Our starting design is a nanobody of 125 residues, set against a WGR domain-containing protein from Burkholderiaceae. No experiments enter here: every structure and every effect on binding is a computational prediction.

The target sequence: MIAVPPIDLKQGHVARWESTTRFYELRLFRDFFGSPVALRSWGQKDGTRIRTLQTILEADHECAPLFRLVIKRMRGRPYTLCKIC

The starting nanobody: QVQLVESGGGSVQAGGSLRLSCVASGDTFSIYYIGWFRQAPGKEREGVAALRTSSGTTYYADSVKGRFTVSLDNAKNTVYLQMNSLKPEDTALYYCAARTSDYGGAIPRAGFVYWGQGTQVTVSA

This is the structural model for those sequences.
């Protein structure tokens, strides 16, 4: 099982991966209505060609499996995990 | 700094209506989202309705859609929550809250940093 850090939805959690020219970012947070939300963003680091995918999750426990899936996929790509700034 | 003062709470029978008011003062030009949270006994605080000040776009919890309306009177710096067809489950302490940062999607709760003292709404069967 891929380990994930504890997720604090109240403050929000951001994981960011970068290659030489591109990025991929997963943001997990609690929205206005109390729902956990996953926002995945990717594109060029210069700010061009940015795409986003927002998923409103039904329960908090869905956050960790989604985070593990993203970590697993990013390990198979030429990206380096950057720490949250 | 922003100050928010709610009013208009009270007791009403199921099916009734109430209008809450929230007067904003101070650095009100910095407000991007303003709206209402509520907290019932034994439950976590939840977002009810909000308004994006730049566009007037409104957002509603599924449980209140069609019954509640949020609106803004810019001249009075006042946001309203019109609550119709009230149900006992709407009983809660209602808070006005404001967010000073913009966001282009689902609104993160963490950025609501200004809060009123709350106004009680009680709906009896």
């Amino acid at each position: 099982m891929i380990a994930v850090p504890p997720i604090d939805l109240k403050q929000g959690h951001v994981a960011r991966w970068e290659s030489t020219t591109r990025f991929y970012e997963l943001r997990l947070f609690r929205d206005f209505f109390g729902s956990p939300v996953a926002l995945r963003s990717w594109g060029q680091k210069d700010g061009t060609r940015i795409r986003t995918l927002q998923t409103i999750l039904e329960a908090d426990h869905e956050c960790a499996p989604l985070f593990r899936l993203v970590i697993k996929r990013m390990r198979g790509r030429p990206y380096t995990l950057c720490k949250i700034c | 700094q922003v100050q928010l003062v709610e009013s208009g709470g009270g007791s009403v029978q199921a099916g009734g209506s109430l209008r809450l008011s929230c007067v904003a003062s101070g650095d009100t030009f910095s407000i991007y989202y303003i709206g209402w949270f509520r907290q019932a006994p034994g439950k976590e605080r939840e977002g009810v309705a909000a308004l994006r000040t730049s566009s007037g776009t409104t957002y509603y919890a599924d449980s209140v859609k069609g019954r509640f309306t949020v609106s803004l009177d810019n001249a009075k710096n006042t946001v309203y929550l019109q609550m119709n067809s009230l149900k006992p489950e709407d009983t809660a302490l209602y808070y006005c809250a404001a967010r000073t940062s913009d966001y282009g999607g689902a609104i993160p709760r963490a950025g609501f940093v200004y809060w009123g003292q709350g106004t009680q709404v009680t709906v009896s069967a």

Residues are numbered sequentially along each chain, without an antibody numbering scheme. The nanobody sits around the target's F32, touching the ring with framework F37, CDR2's A50 and CDR3's F112, while G47 and I107 hydrogen-bond to it backbone to backbone. Binder Y59 and A61 rest against target F33. From CDR3, Y103, A106 and P108 cover target F29, A106 also reaches target V37 and Q54, and R109 hydrogen-bonds to the backbone of target R30 and F32.

## Round 1: positions 50 and 109

We begin with A50W/R109F, and predicted affinity decreases sharply. No reliable pose emerges. Tryptophan may crowd target F32 where alanine fitted, and phenylalanine lacks arginine's hydrogen-bonding side chain, but we cannot separate the two effects.

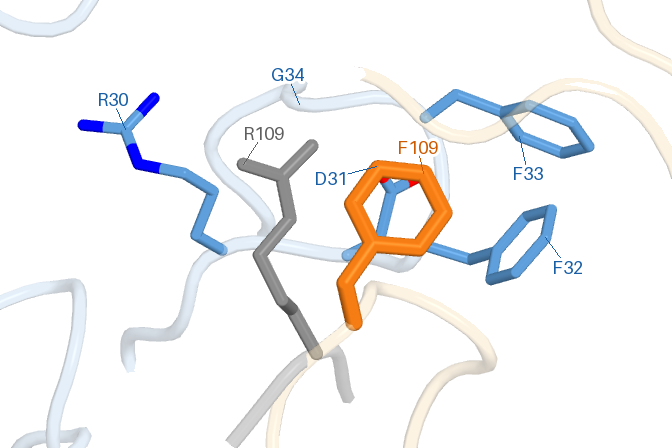
R109F laid onto the earlier pose near target R30, D31 and F32, with the old side chain gray, the new one orange and target residues blue. Throughout, dashed lines are the polar contacts of just the one model drawn; the text goes by what most predictions agree on, which may be fewer bonds.

## Round 2: three CDR3 positions

Y103F/I107F/R109K gives a large predicted loss. The original residues meet target F29, F32 and R30, but the variant has no dependable placement. Lysine keeps the positive charge at 109, which is evidently not enough in this combination.

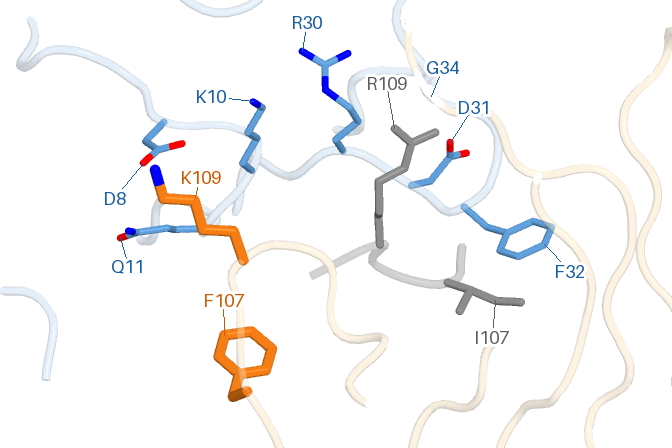
I107F and R109K overlaid on the earlier pose, near target R30, D31 and F32.

## Round 3: position 103

With Y103V, the modelled interaction gets stronger. Tyrosine lay against target F29, whereas valine makes no lasting target contact, so the contacts don't explain the gain. Perhaps the smaller residue lets CDR3 settle more comfortably. We carry Y103V forward.

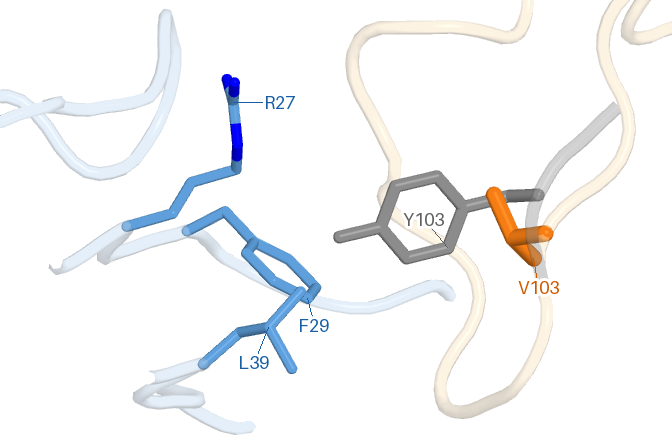
Y103V beside target R27, F29 and L39.

## Round 4: position 107

Next comes I107L, and the modelled interaction gets much weaker. Isoleucine's backbone bonded to target F32; with leucine, the complex cannot be placed with confidence. These side chains differ only in branching, and the contacts offer no explanation.

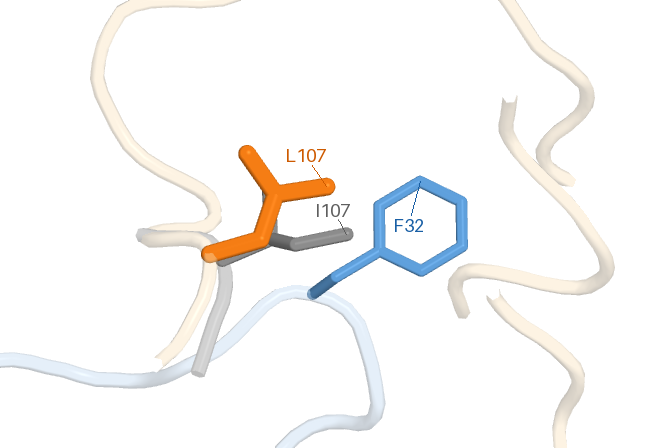
I107L next to target F32.

## Round 5: positions 107 and 109

For I107L/R109Q, predicted affinity again falls far below the best design so far. Both positions had held the target's R30 to F32 stretch, and the pose is now uncertain. Since I107L alone does as much, we learn little about glutamine.

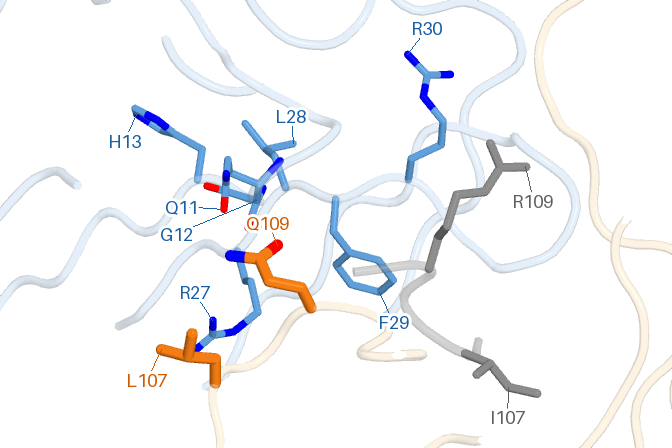
R109Q and I107L laid onto the earlier pose, with target R27, F29 and R30.

## Round 6: positions 99 and 107

R99L/I107L brings a predicted gain. L107 keeps the backbone hydrogen bond to target F32 and now packs against that residue too. Position 99 has no stable target contact before or after, yet R99L is all that separates this variant from round 4. It may act indirectly, shaping CDR3 so that L107 fits. Both mutations stay.

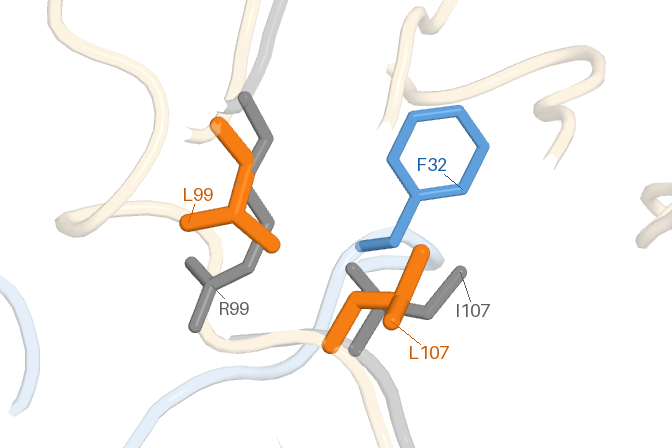
I107L and R99L, shown with target F32.

## Round 7: positions 58 and 109

We try T58A/R109Q, and predicted affinity decreases greatly. Neither residue at 58 engages the target. Q109 preserves arginine's hydrogen bonds, here to the backbone of target R30, D31 and F32, and adds packing on D31 and F32. However, binder A106 loses its contact with target V37 and its hydrogen bond to Q54, which may contribute to the loss.

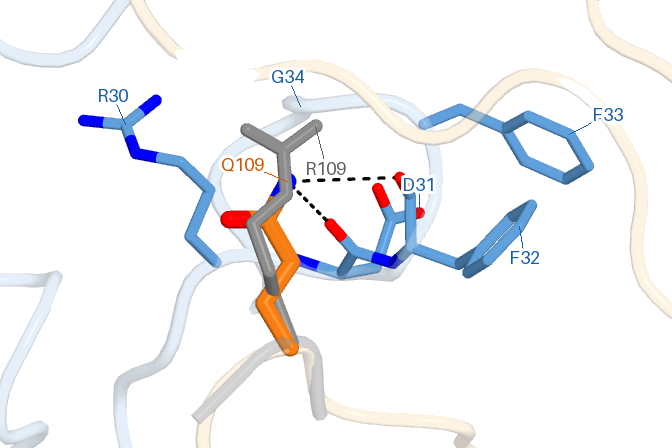
R109Q alongside target R30, D31 and F32.

## Round 8: positions 59, 104 and 109

With Y59R/G104Y/R109Q, predicted affinity increases. Y59 had come to only graze target F33, whereas R59 packs against it, as arginine often does with aromatic rings. Where glycine made no steady contact, Y104 lies across target S41, I50 and T52, and binder V103 now reaches target R27.

Q109 packs along target R30 to F32 but drops the hydrogen bond to F32, and A106 again lets go of V37 and Q54. The new packing plausibly outweighs those losses, though no single mutation can take the credit. All three join the best design so far.

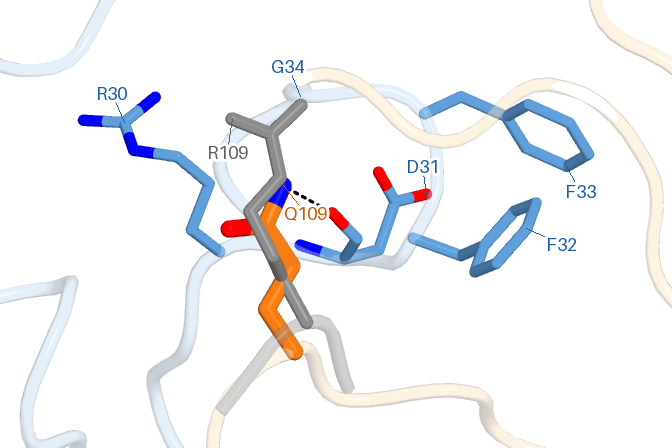
R109Q against target R30, D31 and F32.

## Round 9: positions 104, 106 and 108

Y104N/A106L/P108R produces a large predicted loss, with no trustworthy pose. Asparagine offers less surface than tyrosine to target S41, I50 and T52, while leucine and arginine add bulk where small residues met target F29. Any of these could be responsible.

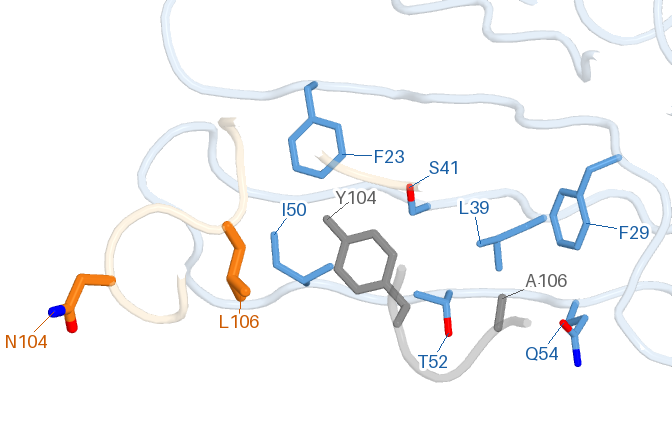
Y104N and A106L overlaid on the earlier pose, near target F29, S41, I50 and T52.

## Round 10: positions 106, 108 and 112

The modelled interaction gets far weaker with A106L/P108A/F112I. Binder A106 and P108 had rested on target F29, and F112 on target F32. Changing them together may disturb the fit around both rings, though the pose is too uncertain to tell.

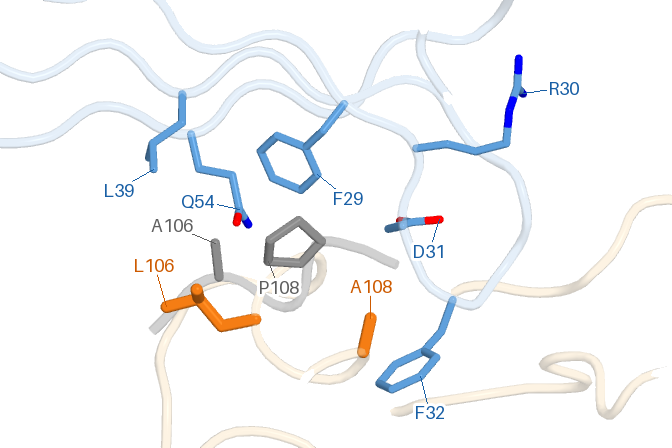
A106L and P108A near target F29 and F32.

## Round 11: position 50

On its own, A50G makes predicted affinity decrease steeply. Alanine touched target F32, and with glycine no convincing pose remains. Removing that methyl group may leave a gap beside the ring or loosen the binder's backbone.

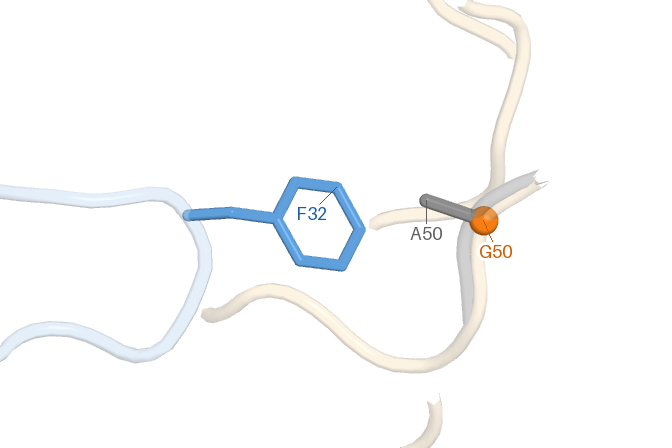
A50G laid onto the earlier pose beside target F32.

## Round 12: position 107

L107D comes out as a large predicted loss. Leucine supplied packing and a backbone hydrogen bond at target F32; the aspartate variant has no reliable placement. Burying a negative charge against a nonpolar ring is probably costly.

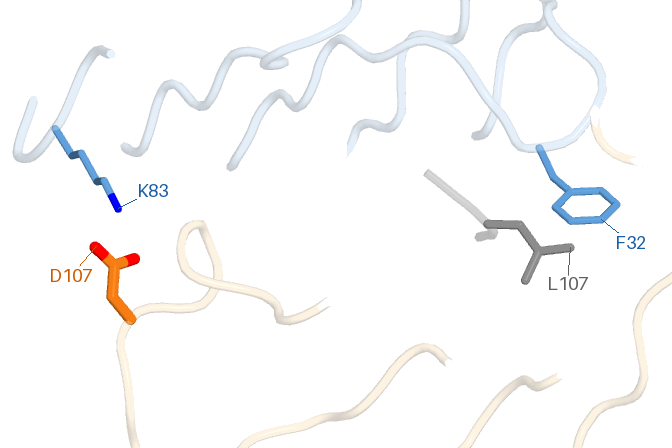
L107D overlaid on the earlier pose, with target F32 and K83.

## Round 13: position 109

Q109L leaves predicted affinity essentially unchanged. Leucine retains the backbone-to-backbone hydrogen bond with target R30, but loses glutamine's packing and its bond to the D31 backbone. Those extra contacts seem dispensable here. We keep Q109.

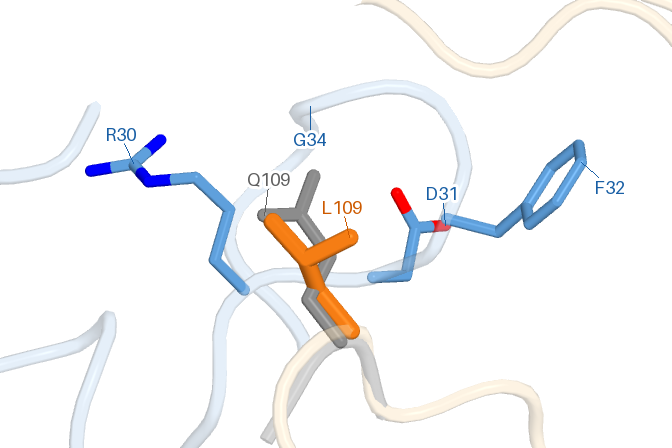
Q109L near target R30, D31 and F32.

## Round 14: position 58

With T58A alone, the modelled interaction holds about level. Neither side chain has a steady target contact. This hints that round 7's loss came from R109Q in that setting, although the surrounding design has since changed. T58 stays.

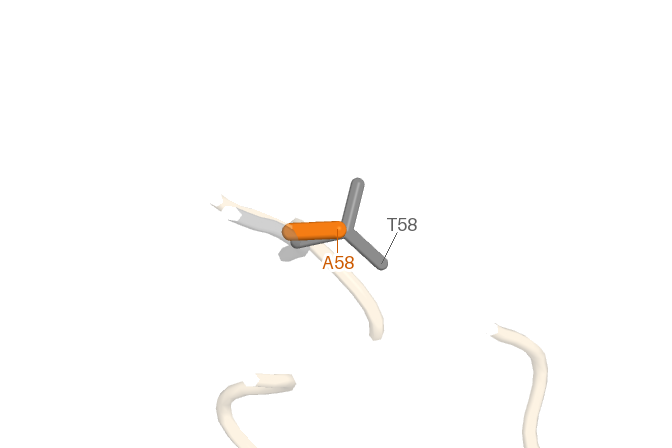
T58A, with no target residue close enough to be drawn.

## Round 15: position 59

After R59V, the modelled interaction is much weaker. Arginine lay against target F33, and the valine variant yields no dependable pose. A short, branched side chain may lack the reach of arginine or the original tyrosine.

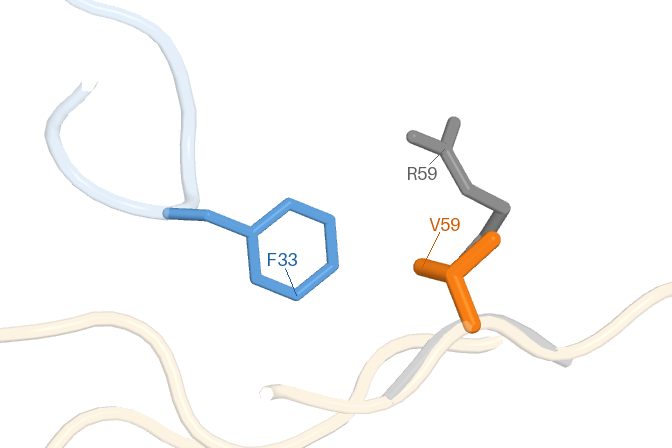
R59V laid onto the earlier pose beside target F33.

## Round 16: positions 103, 107 and 108

V103G/L107I/P108A lowers predicted affinity by a wide margin. Glycine gives up target R27 and only brushes L39. Yet I107 and A108 keep their predecessors' contacts with target F32 and F29, and binder Q109 gains a hydrogen bond to the F32 backbone. The contacts explain little; adding glycine and removing proline may make CDR3 too flexible.

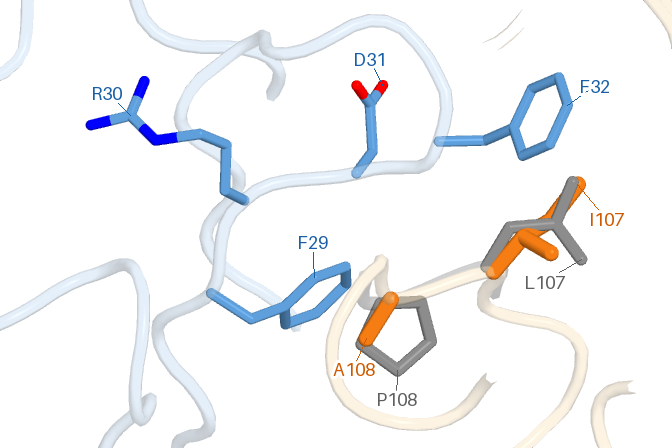
L107I and P108A beside target F29 and F32.

## Round 17: positions 50 and 104

For A50V/Y104L, we see a large predicted loss, and the pose becomes uncertain. Valine may crowd target F32 where alanine fitted, and leucine may cover target S41, I50 and T52 less well than a flat ring. Their separate effects are unknown.

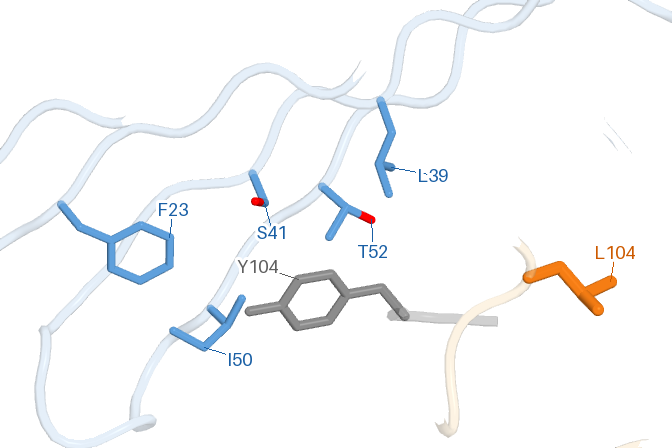
Y104L overlaid on the earlier pose, near target S41, I50 and T52.

## Round 18: position 107

With L107W, predicted affinity decreases heavily. Leucine packed on target F32 and bonded to its backbone, whereas tryptophan leaves no convincing pose. Its double ring is probably too bulky for this spot.

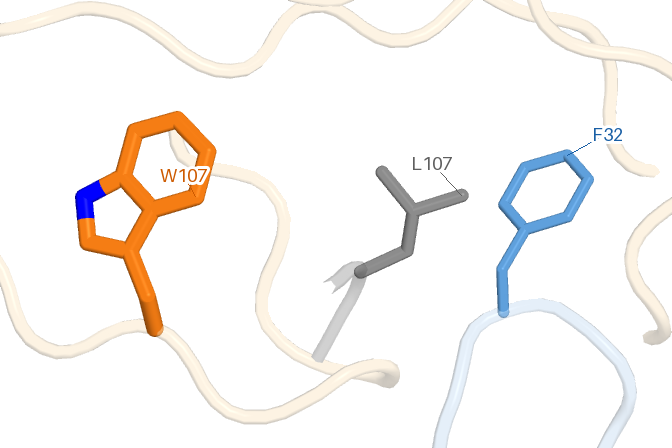
L107W laid onto the earlier pose beside target F32.

## What this target wants

The overall best is the round 8 design, carrying Y59R/R99L/Y103V/G104Y/I107L/R109Q. Its predicted affinity is far above the start's, and its interface is modelled with confidence.

Its sequence: QVQLVESGGGSVQAGGSLRLSCVASGDTFSIYYIGWFRQAPGKEREGVAALRTSSGTTRYADSVKGRFTVSLDNAKNTVYLQMNSLKPEDTALYYCAALTSDVYGALPQAGFVYWGQGTQVTVSA

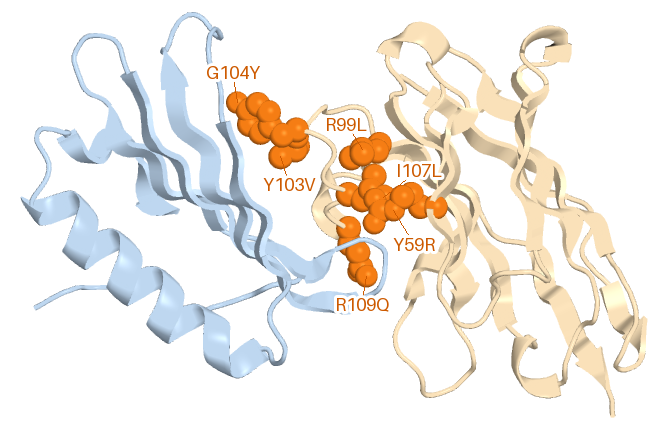
The whole final complex, with the target pale blue, the binder pale orange and side chains that differ from the start as orange spheres.

The predictions favor a snug, nonpolar enclosure for target F32, built from binder F37, A50, L107 and F112, with backbone hydrogen bonds from G47 and L107. Position 50 does best as alanine. Leucine suits 107 when paired with L99, while aspartate and tryptophan are best avoided there.

For target F33, they favor a long side chain such as arginine at binder position 59, beside A61. Against the target's strands, they favor compact A106 and P108 on F29, V103 by R27, and Y104 across S41, I50 and T52, though most of this evidence comes from combined mutations. At binder position 109, the backbone bond to target R30 persists with glutamine or leucine, and either serves in the final setting.

Variants that strip CDR3 of its proline, or change the size of residues enclosing target F32, fare poorly in these models. Context matters too: I107L and R109Q each appear in both predicted losses and predicted gains, so judge a mutation together with the design that carries it.